Designing a nanobody against a bacterial nucleotidyltransferase domain

The target is a bacterial protein containing a nucleotidyltransferase domain, and the sequence shown may be just one domain of it.

Target sequence: MPGIFFPSSSPRFADPGRTVAELKTLSSALGERNALIERICLFGSYAEGNACARSDADVLVVLSRDRRPVRERLEEFLLAFADAPVPVDVLVCTRSELDEARKEGNRFMNRAASGIDLYRRV

The site spans helices, strands and loops, mixing hydrophobic side chains with acidic and basic ones. The binder is a nanobody, numbered sequentially rather than by an antibody scheme.

Starting nanobody: QVQLQESGGGLVQAGGSLRLSCAASERTSNFYTVGWFRQGPGKEREFAAAINSFDDRTYYADSVKGRFTISRDNDKNTVYLQMNSLKPDDTAVYYCAASRYGTFKYFEGGEDIDYWGQGTQVTVSS

All structures and outcomes here are computed, not measured in a laboratory. The starting design is the first lead, and each variant is made from the current lead and compared with it. Changed residues always belong to the nanobody, and their contact partners to the target.

1. What happens on changing phenylalanine 54 to tyrosine, tyrosine 101 to valine, glycine 102 to lysine and tyrosine 106 to lysine? Phe54 meets the target's Arg71, Leu74 and Leu78. In CDR3, Tyr101 lies against Ala101, Phe108 and Met109, Gly102 grazes Phe108, and Tyr106 contacts Phe43, Asp58, Phe108 and Arg111. Prediction: the variant ranks far lower, with no reliable placement on the target. Removing both aromatic rings may cost too much packing.

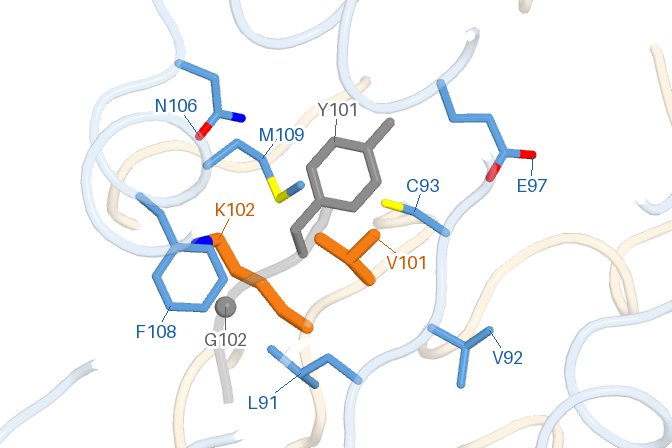
Tyrosine 101 to valine and glycine 102 to lysine near the target's Phe108 and Met109, with old side chains gray, new ones orange and target residues blue. Dashes in these pictures mark polar contacts in a single prediction; the description keeps to bonds found in a majority of the models.

2. What about phenylalanine 54 to alanine, aspartate 55 to tyrosine, lysine 105 to arginine and aspartate 112 to serine? Phe54 covers the target's Leu74 and Leu78, Asp55 brushes Arg71, and Lys105 and Asp112 form salt bridges with Asp58 and Arg111, respectively. Prediction: binding is stronger, and this becomes the current lead. Ala54 keeps Leu74, Tyr55 packs and hydrogen-bonds with Glu75, and Ser112 meets Phe108. Arg105 bridges to the target's Asp56, Asp58 and Asp89, though the nanobody's own Asp56 loses Arg71. Arginine's broad charged tip plausibly suits the acidic cluster, but the changes share the credit.

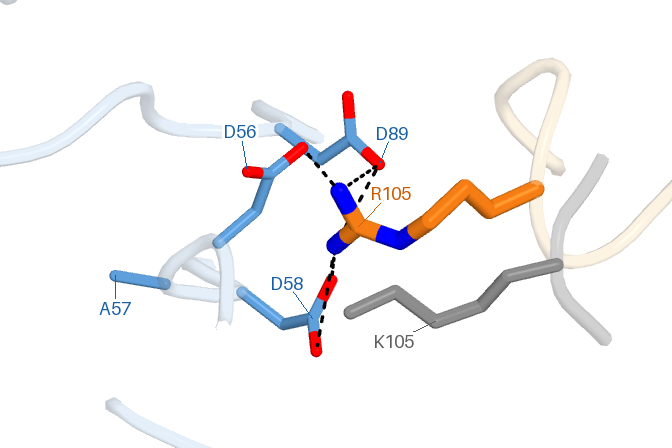
Lysine 105 to arginine beside the target's Asp56, Asp58 and Asp89.

3. How do serine 29 to tyrosine and serine 112 to leucine fare? Ser29, in CDR1, only skims the target's Val70 and Arg71, while Ser112 rests on Phe108. Prediction: the pair is computed to be unfavorable. Tyr29 packs and hydrogen-bonds with Arg71, and Leu112 reaches both Arg107 and Phe108. These added contacts do not explain the decline.

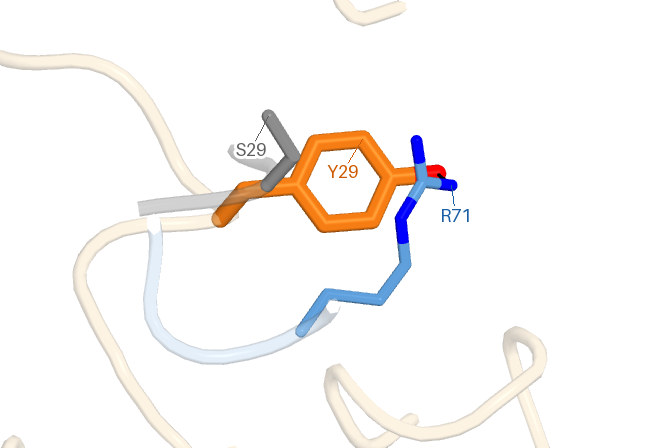
Serine 29 to tyrosine beside the target's Arg71.

4. What follows from tyrosine 32 to tryptophan, tyrosine 101 to phenylalanine, tyrosine 106 to aspartate and serine 112 to alanine? Tyr32 sits among the target's Val70, Leu74, Leu91 and Val92, and Tyr101 touches Met109. Tyr106 packs against Phe43 and Phe108 and hydrogen-bonds to Asp58, and Ser112 touches Phe108. Prediction: the variant is much less likely to bind, by the model, and its position is uncertain. Asp106 may be repelled by Asp58, and tryptophan may crowd the interface.

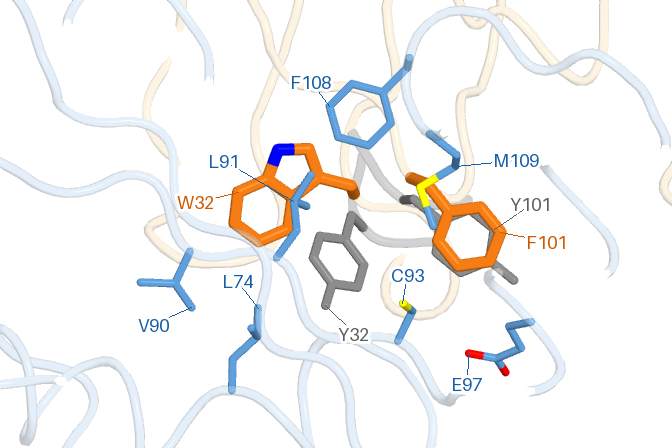
Tyrosine 32 to tryptophan and tyrosine 101 to phenylalanine near the target's Leu74, Leu91 and Met109.

5. What comes of serine 29 to asparagine, arginine 105 to aspartate, tyrosine 106 to phenylalanine and serine 112 to glutamate? Ser29 skims the target's Val70 and Arg71, Arg105 engages the acidic cluster, Tyr106 hydrogen-bonds to Asp58, and Ser112 adjoins Phe108. Prediction: these changes greatly destabilize the complex, leaving no dependable arrangement. Likely causes are a negative charge facing the aspartates and the loss of Tyr106's hydroxyl.

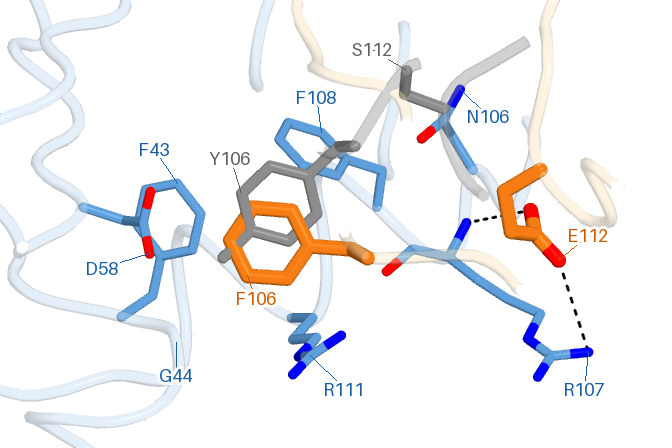
Tyrosine 106 to phenylalanine and serine 112 to glutamate near the target's Asp58, Phe108 and Arg111.

6. How does the model treat asparagine 30 to glycine, tyrosine 101 to histidine, threonine 103 to glycine and tyrosine 106 to phenylalanine? Asn30 grazes the target's Val70, Tyr101 meets Met109, Thr103 lies on Asp89 and Leu91, and Tyr106 bonds to Asp58. Prediction: binding is far weaker, with no trustworthy structure of the complex. The glycines may loosen the loops, and phenylalanine cannot supply the side-chain hydrogen bond.

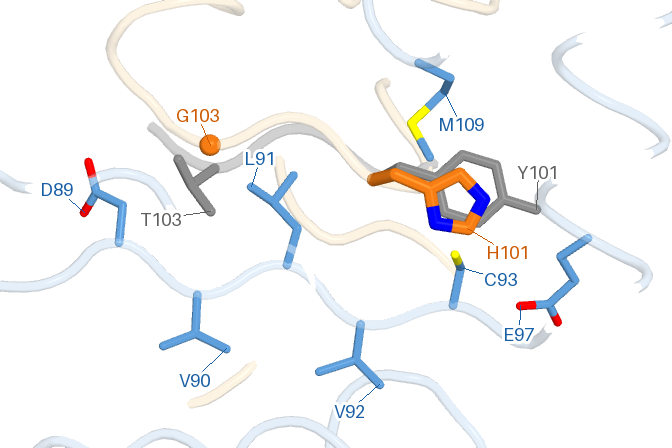
Tyrosine 101 to histidine and threonine 103 to glycine near the target's Asp89, Leu91 and Met109.

7. What about asparagine 52 to leucine, serine 53 to glutamine, alanine 54 to tyrosine and tyrosine 106 to glutamine? In CDR2, Asn52 brushes the target's Leu74, Ser53 meets Arg71 and Ala54 rests on Leu74. Tyr106 contacts Phe43, Asp58 and Phe108. Prediction: the variant ranks much lower. The nanobody shifts, Leu52 has no lasting contact, Gln53 only skims Val70 and Arg71, and Tyr54 lies on Glu75 and Leu78. Gln106 retains Asp58 and Phe108 but loses Phe43. A bulkier CDR2 may force the shift.

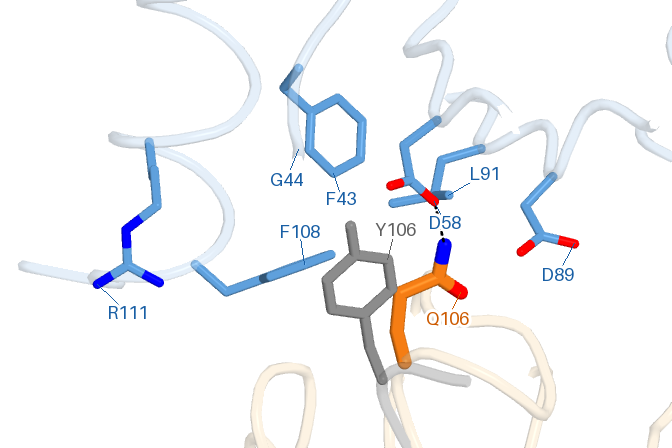
Tyrosine 106 to glutamine near the target's Phe43, Asp58 and Phe108.

8. What results from asparagine 30 to arginine, glycine 102 to serine, tyrosine 106 to arginine and serine 112 to glycine? Asn30 is marginally in touch with the target's Val70, as Gly102 is with Phe108, while Tyr106 and Ser112 pack against Phe108. Prediction: the set is computed to be highly unfavorable, and the model cannot place it with confidence. Arginine at 106 could complement Asp58 but may sit poorly near the target's Arg111.

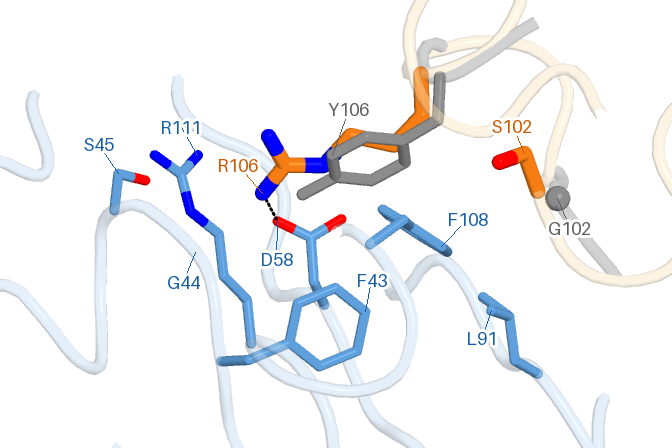
Tyrosine 106 to arginine and glycine 102 to serine near the target's Asp58, Phe108 and Arg111.

9. How do phenylalanine 31 to histidine, arginine 105 to histidine and serine 112 to aspartate compare? Phe31 grazes the target's Val70, Arg105 pairs with the aspartates, and Ser112 touches Phe108. Prediction: binding is much weaker. The nanobody repositions, His31 loses steady contact, and His105 lies against Gly44 and Ser45. Asp112 regains the salt bridge to Arg111, which apparently cannot make up for having a shorter, mostly neutral residue at 105.

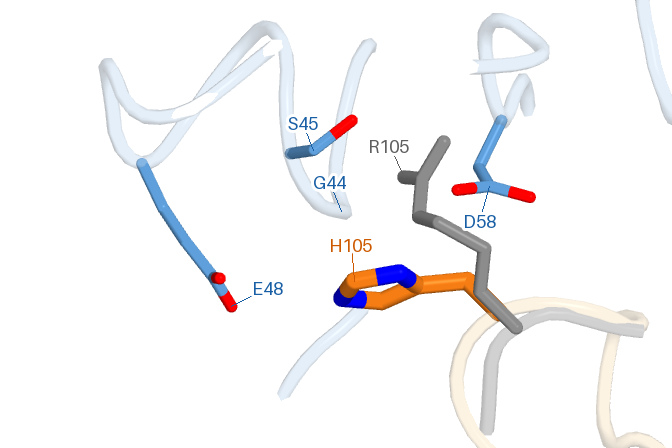
Arginine 105 to histidine near the target's Gly44, Ser45 and Asp58, with the old nanobody superimposed on the new pose.

10. What happens with tyrosine 32 to alanine, arginine 100 to lysine and phenylalanine 104 to arginine? Tyr32 packs on the target's Val70, Leu74, Leu91 and Val92 and hydrogen-bonds to Val92's backbone. Arg100 and Phe104 have no lasting partners. Prediction: the variant ranks far higher and becomes the current lead. The new side chains make only light contact: Ala32 with Val70 and Leu74, Lys100 with Val70, and Arg104 with Asp89. Arg105 loses Asp56 and Asp89, but Ser29 gains backbone-to-backbone hydrogen bonds with Val70 and Arg71. Removing the ring may let CDR1 settle closer, while Arg104 may help by adding positive charge near the aspartates.

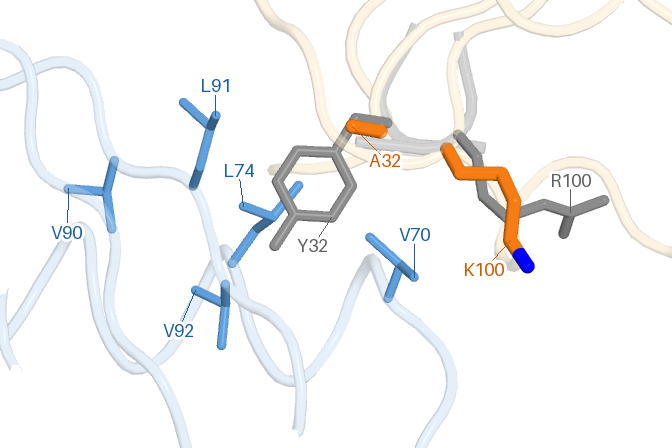
Tyrosine 32 to alanine and arginine 100 to lysine near the target's Val70, Leu74 and Leu91.

11. What follows from tyrosine 55 to histidine, threonine 103 to phenylalanine and tyrosine 106 to valine? Tyr55 hydrogen-bonds with the target's Glu75 and covers Leu78, Thr103 bonds to Asp89, and Tyr106 bonds to Asp58. Prediction: together they sharply destabilize the complex. His55 only packs on Glu75, Phe103 meets Leu78 and Asp89, and Val106 meets Leu91 and Phe108. Arg104 gains salt bridges, but the changed positions and Ser29 all lose their hydrogen bonds, which probably matters more.

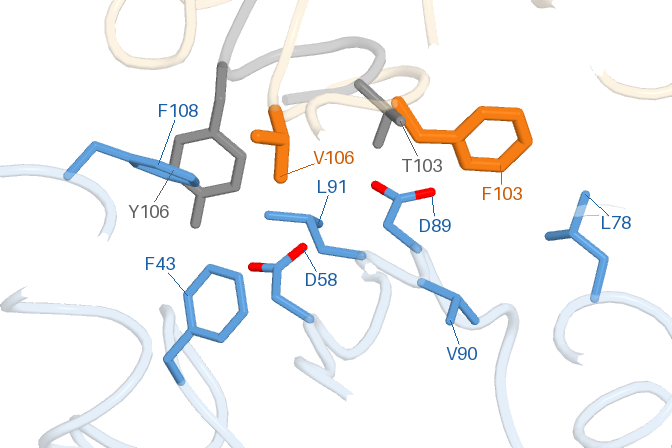
Tyrosine 106 to valine and threonine 103 to phenylalanine near the target's Asp58, Asp89 and Phe108.

12. What about serine 29 to aspartate and asparagine 52 to isoleucine? Ser29 holds the backbone of the target's Val70 and Arg71, and Asn52 brushes Leu74. Prediction: the variant is more likely to bind, by the model, and becomes the current lead. Asp29 keeps the backbone bonds, packs on Pro69 and forms a salt bridge with Arg71, though the nanobody's Arg27 also nears that positive charge. Ile52 still only brushes Leu74, so the new charge pair is the likelier, though untested, explanation.

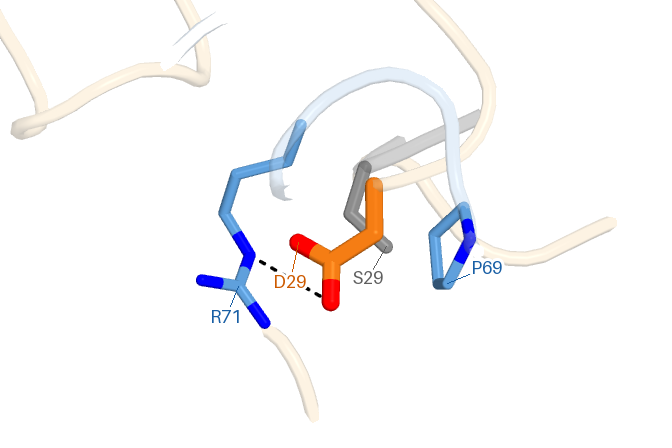
Serine 29 to aspartate beside the target's Pro69 and Arg71.

13. How do serine 53 to histidine, tyrosine 101 to lysine and tyrosine 106 to glycine fare? Ser53 touches the target's Arg71. Tyr101 now lies on Leu91, Cys93 and Met109 and hydrogen-bonds to Glu97, while Tyr106 contacts Phe43, Asp58 and Phe108. Prediction: the variant ranks far lower, with no reliable binding position. Lysine and glycine probably cannot replace the broad packing of the rings.

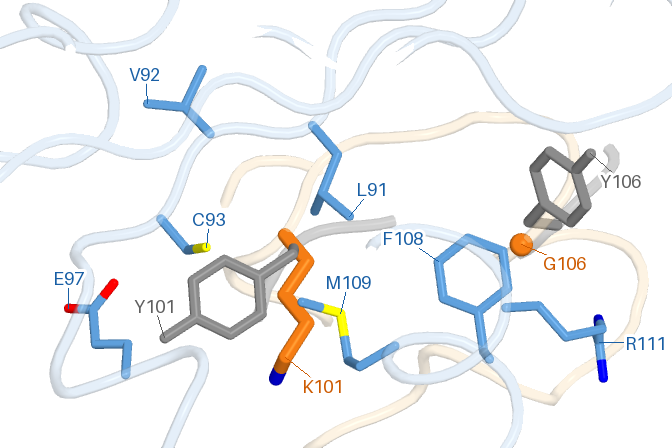
Tyrosine 101 to lysine and tyrosine 106 to glycine near the target's Leu91, Glu97 and Phe108.

14. What comes of aspartate 29 to serine and alanine 32 to proline? Asp29 grips the target's Pro69, Val70 and Arg71, while Ala32 lightly touches Val70 and Leu74. Prediction: binding is far weaker. Pro32 packs on Val70, but Ser29 has neither the salt bridge nor the backbone bonds. Serine made those bonds when position 32 was alanine, so rigid proline may be distorting CDR1.

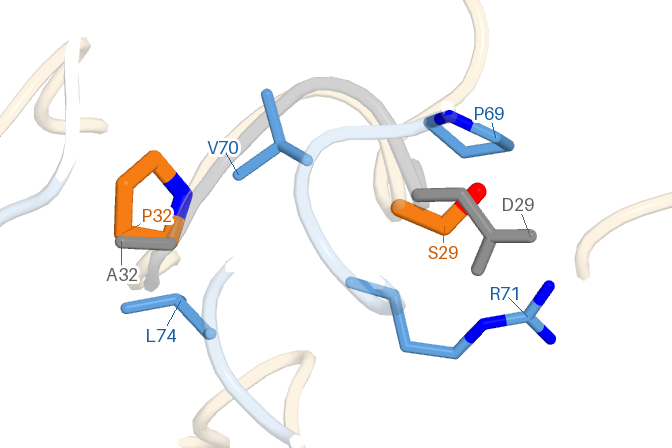
Aspartate 29 to serine and alanine 32 to proline near the target's Val70 and Arg71.

15. What results from aspartate 29 to serine, alanine 54 to glutamine, tyrosine 106 to isoleucine and serine 112 to tyrosine? Asp29 pairs with the target's Arg71, Ala54 rests on Leu74 and Glu75, Tyr106 bonds to Asp58, and Ser112 meets Phe108. Prediction: the combination is computed to be very unfavorable, and its placement is unreliable. Polar interactions are probably lost at both ends of the site.

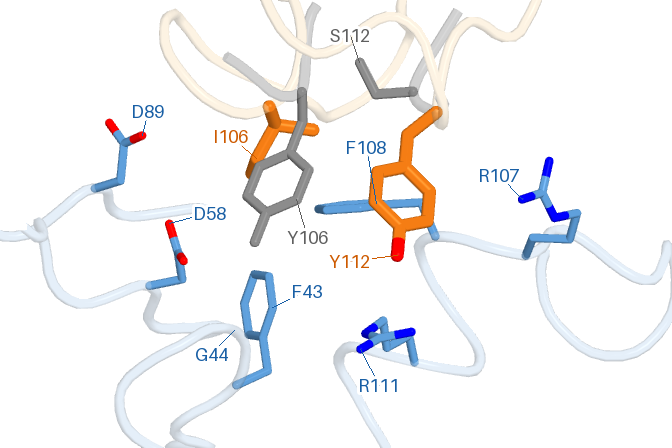
Tyrosine 106 to isoleucine and serine 112 to tyrosine near the target's Asp58, Arg107 and Phe108.

16. What happens with phenylalanine 31 to leucine, lysine 100 to glycine and tyrosine 106 to serine? Phe31 and Lys100 skim the target's Val70, and Tyr106 contacts Phe43, Asp58 and Phe108. Prediction: the variant ranks about the same, and the current lead stays. Leu31 and Gly100 still skim Val70, and Ser106 keeps only Phe108. New contacts from Thr103 to Leu74 and from Arg105's backbone to Asp89 may compensate, so Tyr106 appears replaceable in this setting.

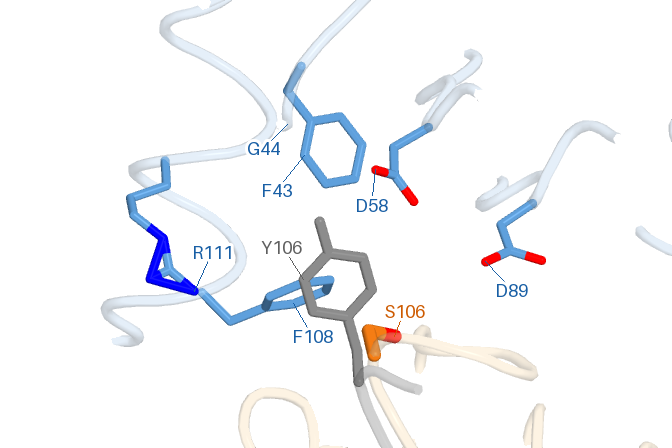
Tyrosine 106 to serine near the target's Phe43, Asp58 and Phe108.

The best design is variant 12, which also carries the changes from variants 2 and 10. It ranks far higher than the start, and its predicted interface is a confident one.

Final nanobody: QVQLQESGGGLVQAGGSLRLSCAASERTDNFATVGWFRQGPGKEREFAAAIISAYDRTYYADSVKGRFTISRDNDKNTVYLQMNSLKPDDTAVYYCAASKYGTRRYFEGGESIDYWGQGTQVTVSS

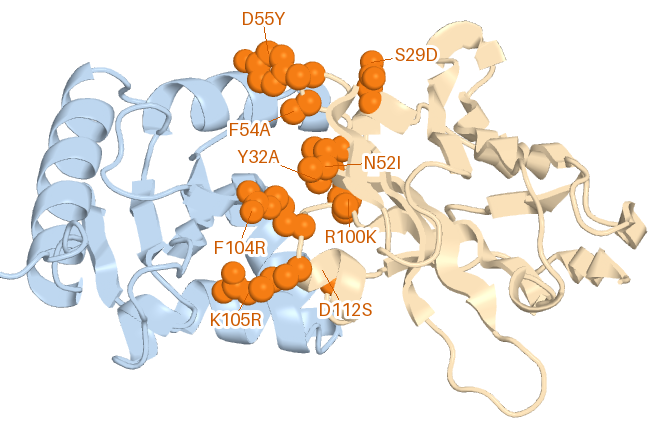
The final complex, with the target pale blue, the nanobody pale orange and side chains that differ from the start as orange spheres.

What does this target want? Along the helix bearing its Val70 to Leu78, the predictions favor aspartate at nanobody position 29 to pair with Arg71, small residues at 32, 53 and 54, and tyrosine at 55 against Glu75 and Leu78. Facing the target's Asp56, Asp58 and Asp89, they favor arginines at 104 and 105 and a hydrogen-bonding threonine at 103. Tyrosines at 101 and 106 suit hydrophobic patches with an acidic neighbor, Glu97 and Asp58 respectively. Around the target's Phe108, the nanobody's Glu111 pairs with Arg111, Asp114 bonds to Asn106, and a small serine serves at 112.

The predictions argue against bulk or proline at 32, losing the positive charge at 105, and replacing Tyr101. Replacing Tyr106 accompanies large predicted losses except in the serine variant. Because every variant combines changes, each preference for a single position remains an inference.